The target was a bacterial DUF3606 domain-containing protein.

Target sequence: MGSETETTTKVNKYKVERVEKTEAPDGMPEGNWHRYVIGQGSSRIEGLKTGTLKAVTQHAQTVAEDLNSRAGKGNSAYAARKRK

Starting nanobody (VHH), numbered sequentially along the chain: ELQLVESGGGLVQAGGSLTVSCAASGSIFSNYSMGWSRQAPGKERELVAEISRDGGLLYADTVKGRFTISRDNAKNTLYLQMNSLKPEDTAMYYCAAALTPAYRPEGYDYWGQGTQVTVSG

This is the structural model for those sequences.
Amino acid sequence: MGSETETTTKVNKYKVERVEKTEAPDGMPEGNWHRYVIGQGSSRIEGLKTGTLKAVTQHAQTVAEDLNSRAGKGNSAYAARKRK
Amino acid sequence: ELQLVESGGGLVQAGGSLTVSCAASGSIFSNYSMGWSRQAPGKERELVAEISRDGGLLYADTVKGRFTISRDNAKNTLYLQMNSLKPEDTAMYYCAAALTPAYRPEGYDYWGQGTQVTVSG
């Protein structure tokens, strides 16, 4: 029956929002540069990496998964350093 | 233990350029992902840029296209070239390092003391 609670309770998770071809950043060598954006609510992180669209998309997904894993564990060197 | 010391901060006019540097010692520099974060008075520390050990780059949306992070593993030095500076770039700039990619300030394990960048005009 349809009395199940929603499974979309993933508030503040990091998600890959887009990955797109871009020009080499200033001061960087030419290459197959891609820009990716990872969002968490209203916050965004933008990355640049050379590689195929597929490879950079996979990289961005790994970044988001890594960040989500850390947030769920509470293992933060930043918090420890800030307290010290 | 990795130790980080920033330098090169100062006063600069809006529209100007400045390079800050971070000297690393006490460990194998090339094993670290490195980054710059900044903190303005009364604000949270925010990631400015990161360069991972595998060559990936990460920039805050607010500095994309104006700032360039780079590293010289032979000199154990991290750089941040800042162009087209604006008054809102005024902050204490901190060098940071982690063995795994950090992507956010809370992901870094080692921090420098900071160097002040002040943009007037």

Nothing was measured experimentally; all structures and outcomes here were computed predictions.

The first trial changed the binder's Leu57 to Val, in CDR2, and predicted binding was reduced. Valine is shorter than leucine and branches closer to the backbone, but neither design could be placed reliably on the target, so no contact explained the loss. The starting design remained the parent, the best design so far and the basis for the next substitution.

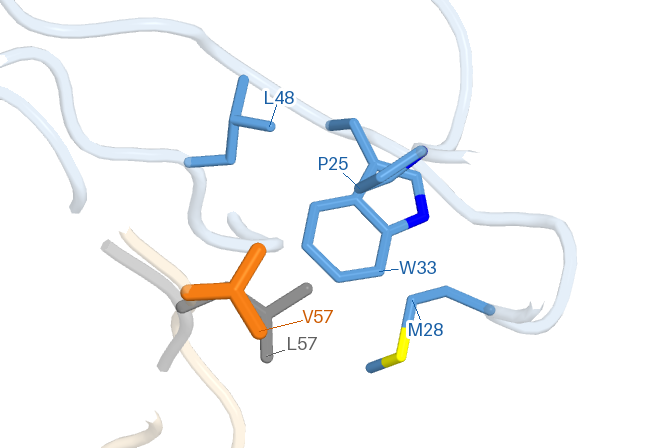
Leu57 to Val, with the old side chain in gray, the new one in orange, and target residues Pro25, Met28, Trp33 and Leu48 in blue. Here and below, any dashes link polar atoms that lie close in one sampled model; only those that persist from model to model count as bonds in the text.

Trial 2 paired Gly56 to Leu in CDR2 with Tyr103 to Phe in CDR3, and computed binding went down. One substitution added bulk at a flexible position and the other removed a hydroxyl. With the binding mode still uncertain, neither could be singled out, and both were dropped.

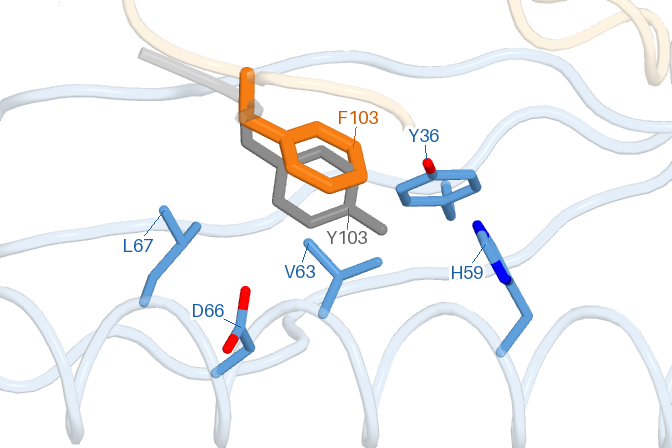
Tyr103 to Phe, shown with target residues Tyr36, His59, Val63, Asp66 and Leu67.

Arg104 to Met and Gly107 to Ser, both in CDR3, left predicted binding essentially unchanged in trial 3. Trading a positive charge for a hydrophobic chain and adding a small polar group nearby did not settle the nanobody on the target. The parent was kept.

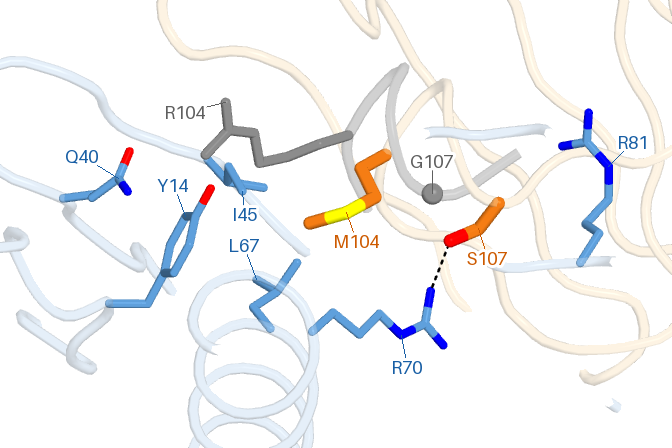
Arg104 to Met and Gly107 to Ser, with target residues including Tyr14, Ile45, Leu67 and Arg70.

Trial 4 combined Leu57 to Phe and Leu58 to Asp in CDR2 with Gly107 to Glu in CDR3. This variant was expected to be a weaker binder and was set aside. It carried a new aromatic ring and two more negative charges, but gave no dependable interface in which to judge them.

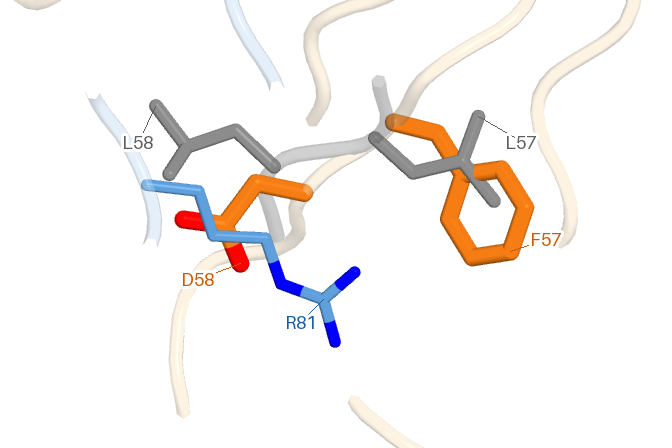
Leu57 to Phe and Leu58 to Asp, with the old binder laid onto the new pose and the target's Arg81 drawn.

With Glu106 to Ser and Asp109 to Met in trial 5, computed binding fell. Removing two acidic side chains from CDR3 left the complex as poorly defined as before, so the cause was unclear. The parent stayed the same.

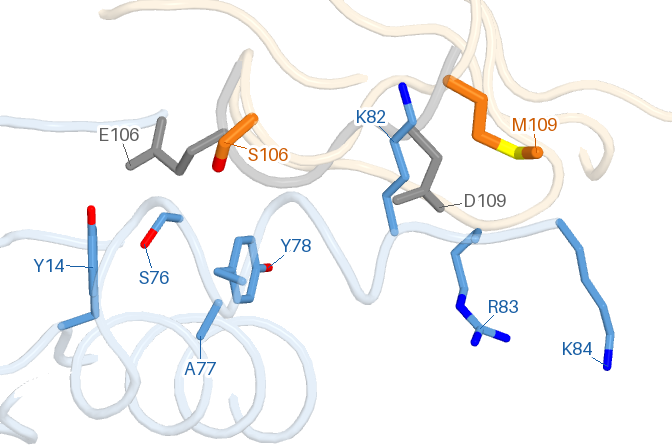
Glu106 to Ser and Asp109 to Met, with target residues including Tyr14, Ser76, Tyr78 and Arg83.

Trial 6 introduced Pro101 to Glu and Tyr103 to Glu, and predicted binding was reduced. CDR3 gave up a rigid residue and an aromatic ring for two flexible acidic side chains. There were no trustworthy contacts to compare, and the pair was discarded.

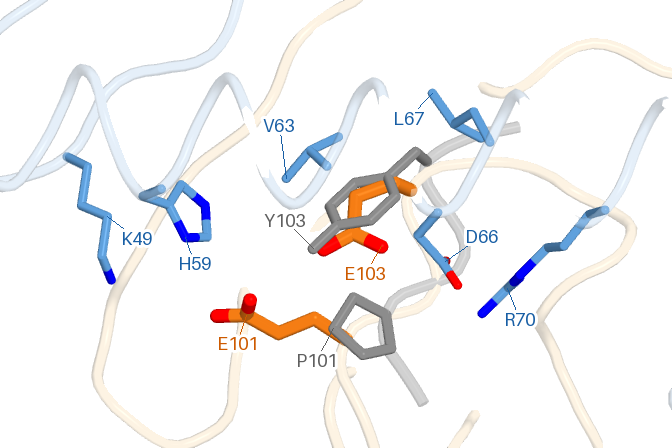
Pro101 to Glu and Tyr103 to Glu, with target residues including Val63, Asp66, Leu67 and Arg70.

In trial 7, Arg104 to Gln and Glu106 to Pro, both in CDR3, greatly improved predicted binding. Where the parent had no defined position on the target, this variant settled with its Gln104 against Leu67, in a target helix. The binder's Pro106 made no consistent contact.

Glutamine is neutral and shorter than arginine, and may have been easier to accommodate beside a leucine. Proline restricts the backbone and may have held the loop in a suitable shape. The trial did not separate these possibilities, and both substitutions passed into the new parent.

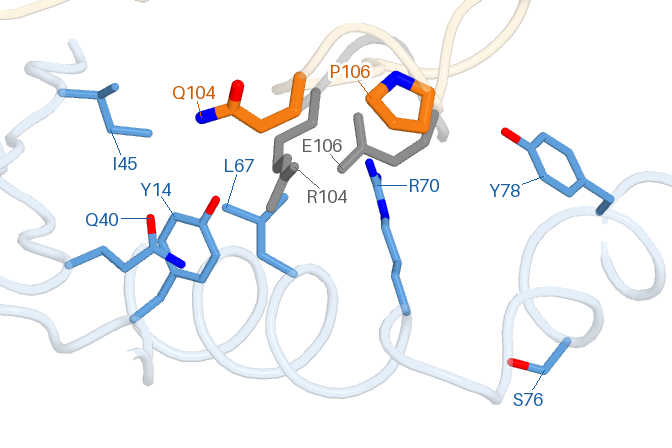
Arg104 to Gln and Glu106 to Pro, with target residues including Leu67, Arg70, Ser76 and Tyr78.

Trial 8 changed Leu57 to Ile in CDR2, and computed binding went down sharply. The parent's Leu57 lay against the target's Pro25 and Leu48 and shared a backbone hydrogen bond with Leu48, a strand residue. With isoleucine, the nanobody could no longer be placed reliably, so leucine stayed.

The two residues are equal in size and similarly hydrophobic, which pointed to shape. Isoleucine, like the valine tried earlier, branches at the first side-chain carbon, and this may have spoiled the fit beside the target's strand.

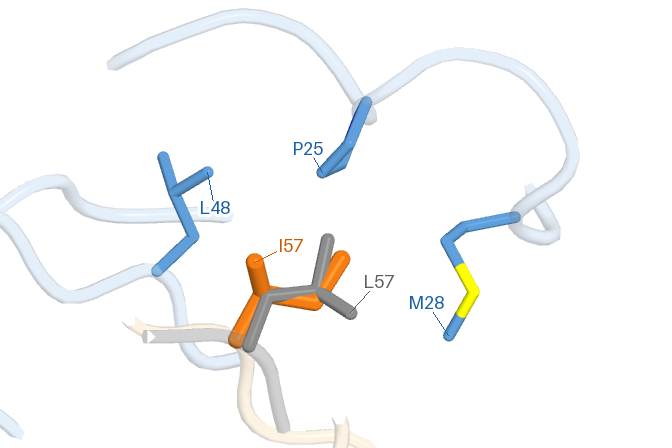
Leu57 to Ile, shown with the target's Pro25, Met28 and Leu48.

Tyr103 to Gln, in trial 9, gave what was expected to be a much weaker binder. The parent's CDR3 tyrosine rested on Val63 and Leu67 of the target helix, whereas the variant had no well-defined interface. A smaller, polar amide probably could not cover that hydrophobic patch as the ring did. Tyrosine was retained.

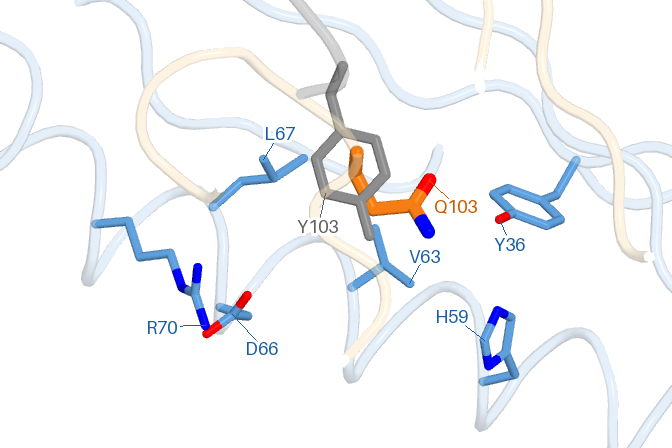
Tyr103 to Gln, with target residues including His59, Val63, Asp66 and Leu67.

Trial 10 changed Gly56 to Ser in CDR2, and computed binding went up. The glycine had only grazed the target's Leu48, while serine lay against the next strand residue, Lys49, and formed a hydrogen bond to it. A small polar side chain appeared to suit this spot, engaging the lysine with little added bulk. The variant became the parent.

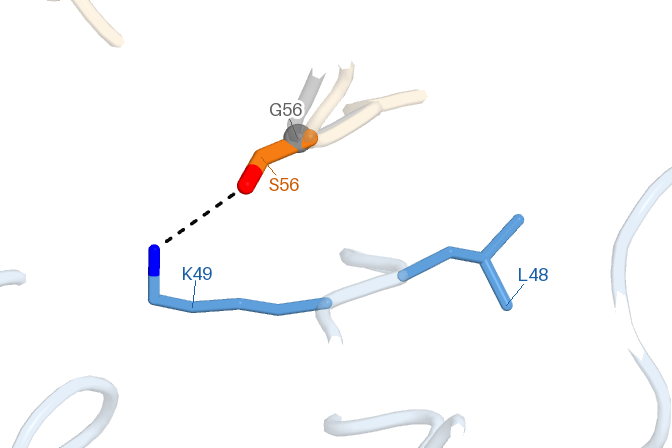
Gly56 to Ser, shown with the target's Leu48 and Lys49.

After Arg53 to Ser in trial 11, predicted binding was about the same. Neither residue kept a contact with the target from this CDR2 position, which fitted the indifference to losing a long, charged side chain. The parent kept its arginine.

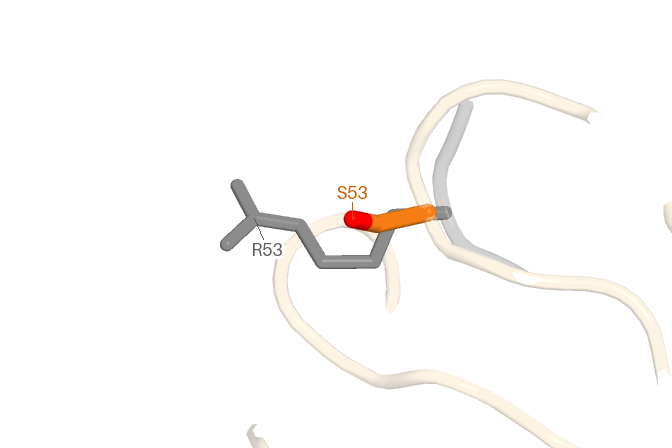
Arg53 to Ser, with no target residue close enough to be drawn.

Trial 12 changed Pro106 to Ala in CDR3, and predicted binding was greatly reduced. In the current parent, the proline sat against the target's Asn75. Alanine lost that contact and only brushed the target's Arg81, and new packing between the binder's Gln104 and the target's Arg70 did not compensate. The altered contacts suggested that the loop had shifted without proline's constraint on the backbone. Proline was kept.

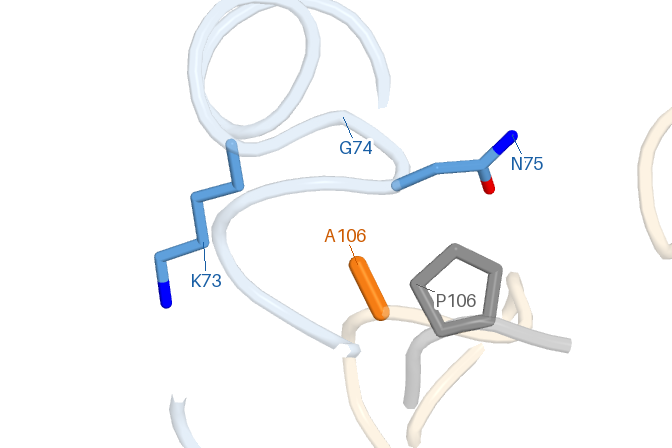
Pro106 to Ala, shown with the target's Lys73, Gly74 and Asn75.

Trial 13 brought together Tyr59 to Ile in CDR2 with Gln104 to Tyr and Gly107 to Tyr in CDR3. Computed binding dropped steeply. The parent's Tyr59 had made a backbone hydrogen bond with the target's Glu46 and leaned on Leu48 in the same strand. Its Gln104 had met the target's Leu67, and its Gly107 had lightly touched the target's Arg70.

The variant had no dependable placement and was rejected. Two new rings may have crowded the helix, or isoleucine may have fitted the strand poorly, but the effects could not be told apart.

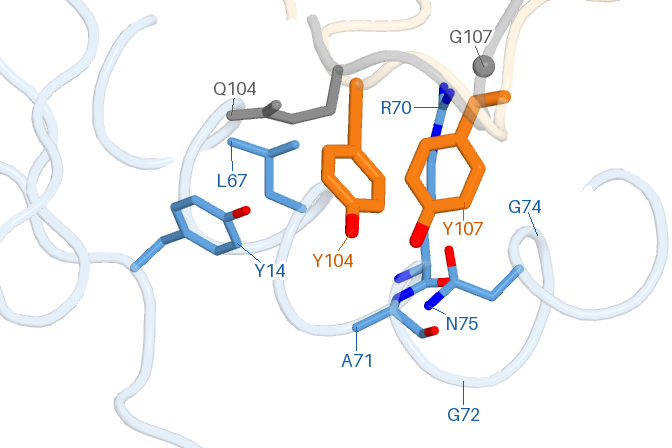
Gln104 to Tyr and Gly107 to Tyr, with target residues including Tyr14, Leu67, Arg70 and Asn75.

With Thr100 to Lys, Ala102 to Asp and Gln104 to Glu, all in CDR3, the design in trial 14 was expected to be a far weaker binder. The parent's Thr100 had no lasting contact, but its Ala102 backbone formed a hydrogen bond to the target's Arg70, and its Gln104 lay on the target's Leu67. After the substitutions, the binding mode became uncertain. Carboxylates are costly to remove from water, so placing two near the hydrophobic part of the helix may have outweighed any attraction to the arginine. No single substitution could be blamed, and the parent stood.

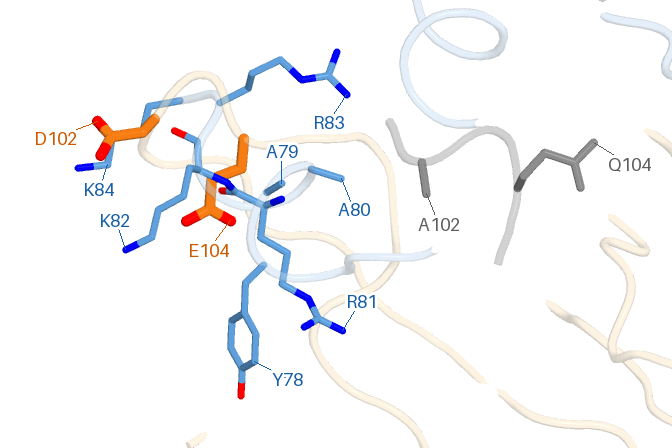
Ala102 to Asp and Gln104 to Glu, with the variant laid onto the earlier design's pose and target residues Tyr78 through Lys84 drawn.

Trial 15 combined Ser33 to Asn in CDR1, Arg53 to Ser in CDR2 and Thr100 to Lys in CDR3, and predicted binding was improved. None of these positions held a contact with the target before or after, so direct interactions did not explain the gain. The binder's Pro101, however, acquired a backbone hydrogen bond to the target's Arg70, possibly through a small adjustment of CDR3. Arg53 to Ser had been neutral alone, which hinted at the other two substitutions or at the combination. All three were carried into the new parent.

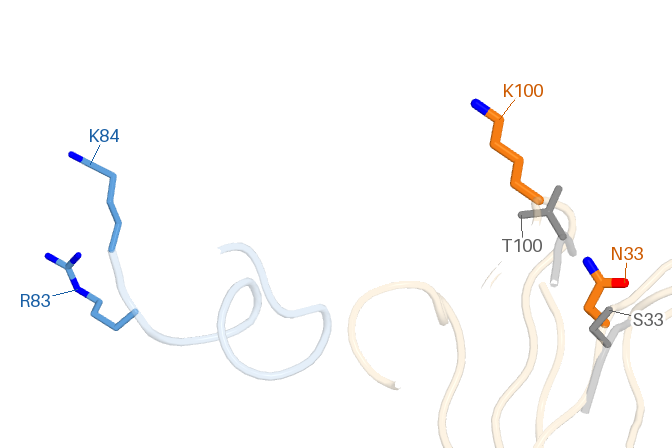
Ser33 to Asn and Thr100 to Lys, shown with the target's Arg83 and Lys84.

In trial 16, Ser56 to Leu and Leu57 to Ile in CDR2, together with Tyr103 to Thr in CDR3, sent computed binding far down. The parent had used these positions to hydrogen-bond to the target's Lys49, to engage its Pro25 and Leu48, and to cover its Val63 and Leu67, respectively. No reliable interface remained. Leu57 to Ile had been very damaging alone and may have been enough, although losing the serine hydroxyl and the tyrosine ring could also have contributed. The parent was retained.

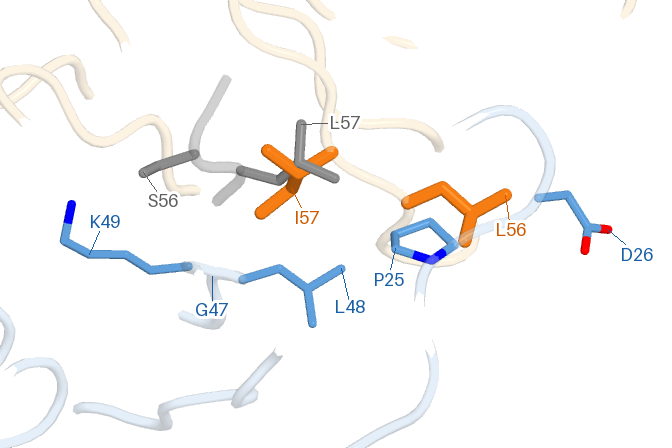
Ser56 to Leu and Leu57 to Ile, shown with the target's Pro25, Asp26, Gly47, Leu48 and Lys49.

The best design overall came from trial 15 and was expected to be a much stronger binder than the starting nanobody. It carried Ser33 to Asn, Arg53 to Ser, Gly56 to Ser, Thr100 to Lys, Arg104 to Gln and Glu106 to Pro, and its interface was predicted with confidence.

Final sequence: ELQLVESGGGLVQAGGSLTVSCAASGSIFSNYNMGWSRQAPGKERELVAEISSDGSLLYADTVKGRFTISRDNAKNTLYLQMNSLKPEDTAMYYCAAALKPAYQPPGYDYWGQGTQVTVSG

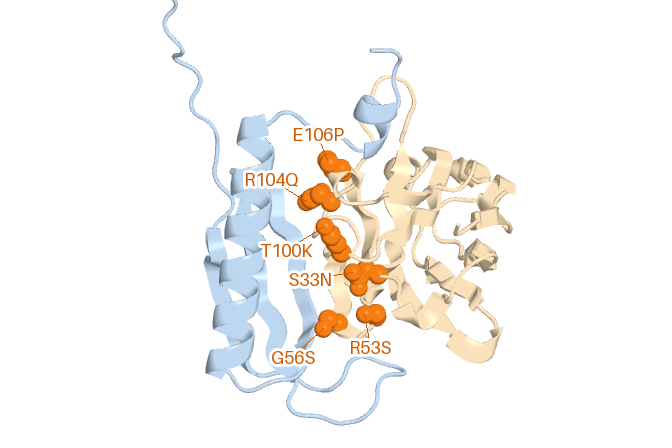
The whole final complex, with the target in pale blue, the binder in pale orange and the side chains that differ from the start as orange spheres.

Taken together, the predictions favored a binder that paired with the target's strand through CDR2 and covered its helix with CDR3. Along the strand, the binder's Leu57, Tyr59 and framework Asp61 made backbone hydrogen bonds to the target's Leu48, Glu46 and Arg44, respectively, while the binder's Leu58 lay on the target's Ile45. Leucine was preferred at binder position 57, and the small, hydrogen-bonding serine at 56. Salt bridges joined the binder's Asp54 to the target's Lys49 and the binder's Lys64 to the target's Glu46. Elsewhere, framework Arg45 and Trp111 rested on the target's Tyr78 and Arg81. Neither the salt bridges nor the framework contacts were tested by substitution.

In CDR3, the predictions favored tyrosine at 103 over the target's Val63 and Leu67, neutral glutamine at 104 beside that same leucine, and a rigid proline at 106. The backbone at binder positions 101 and 102 supplied hydrogen bonds to the target's Arg70. The clearest things to avoid were isoleucine or valine at 57, a smaller polar residue in place of the ring at 103, and loss of the proline at 106. Acidic side chains at 102 and 104, and bulky rings at 104 and 107, were also disfavored in the predictions, though they were tried only in combinations.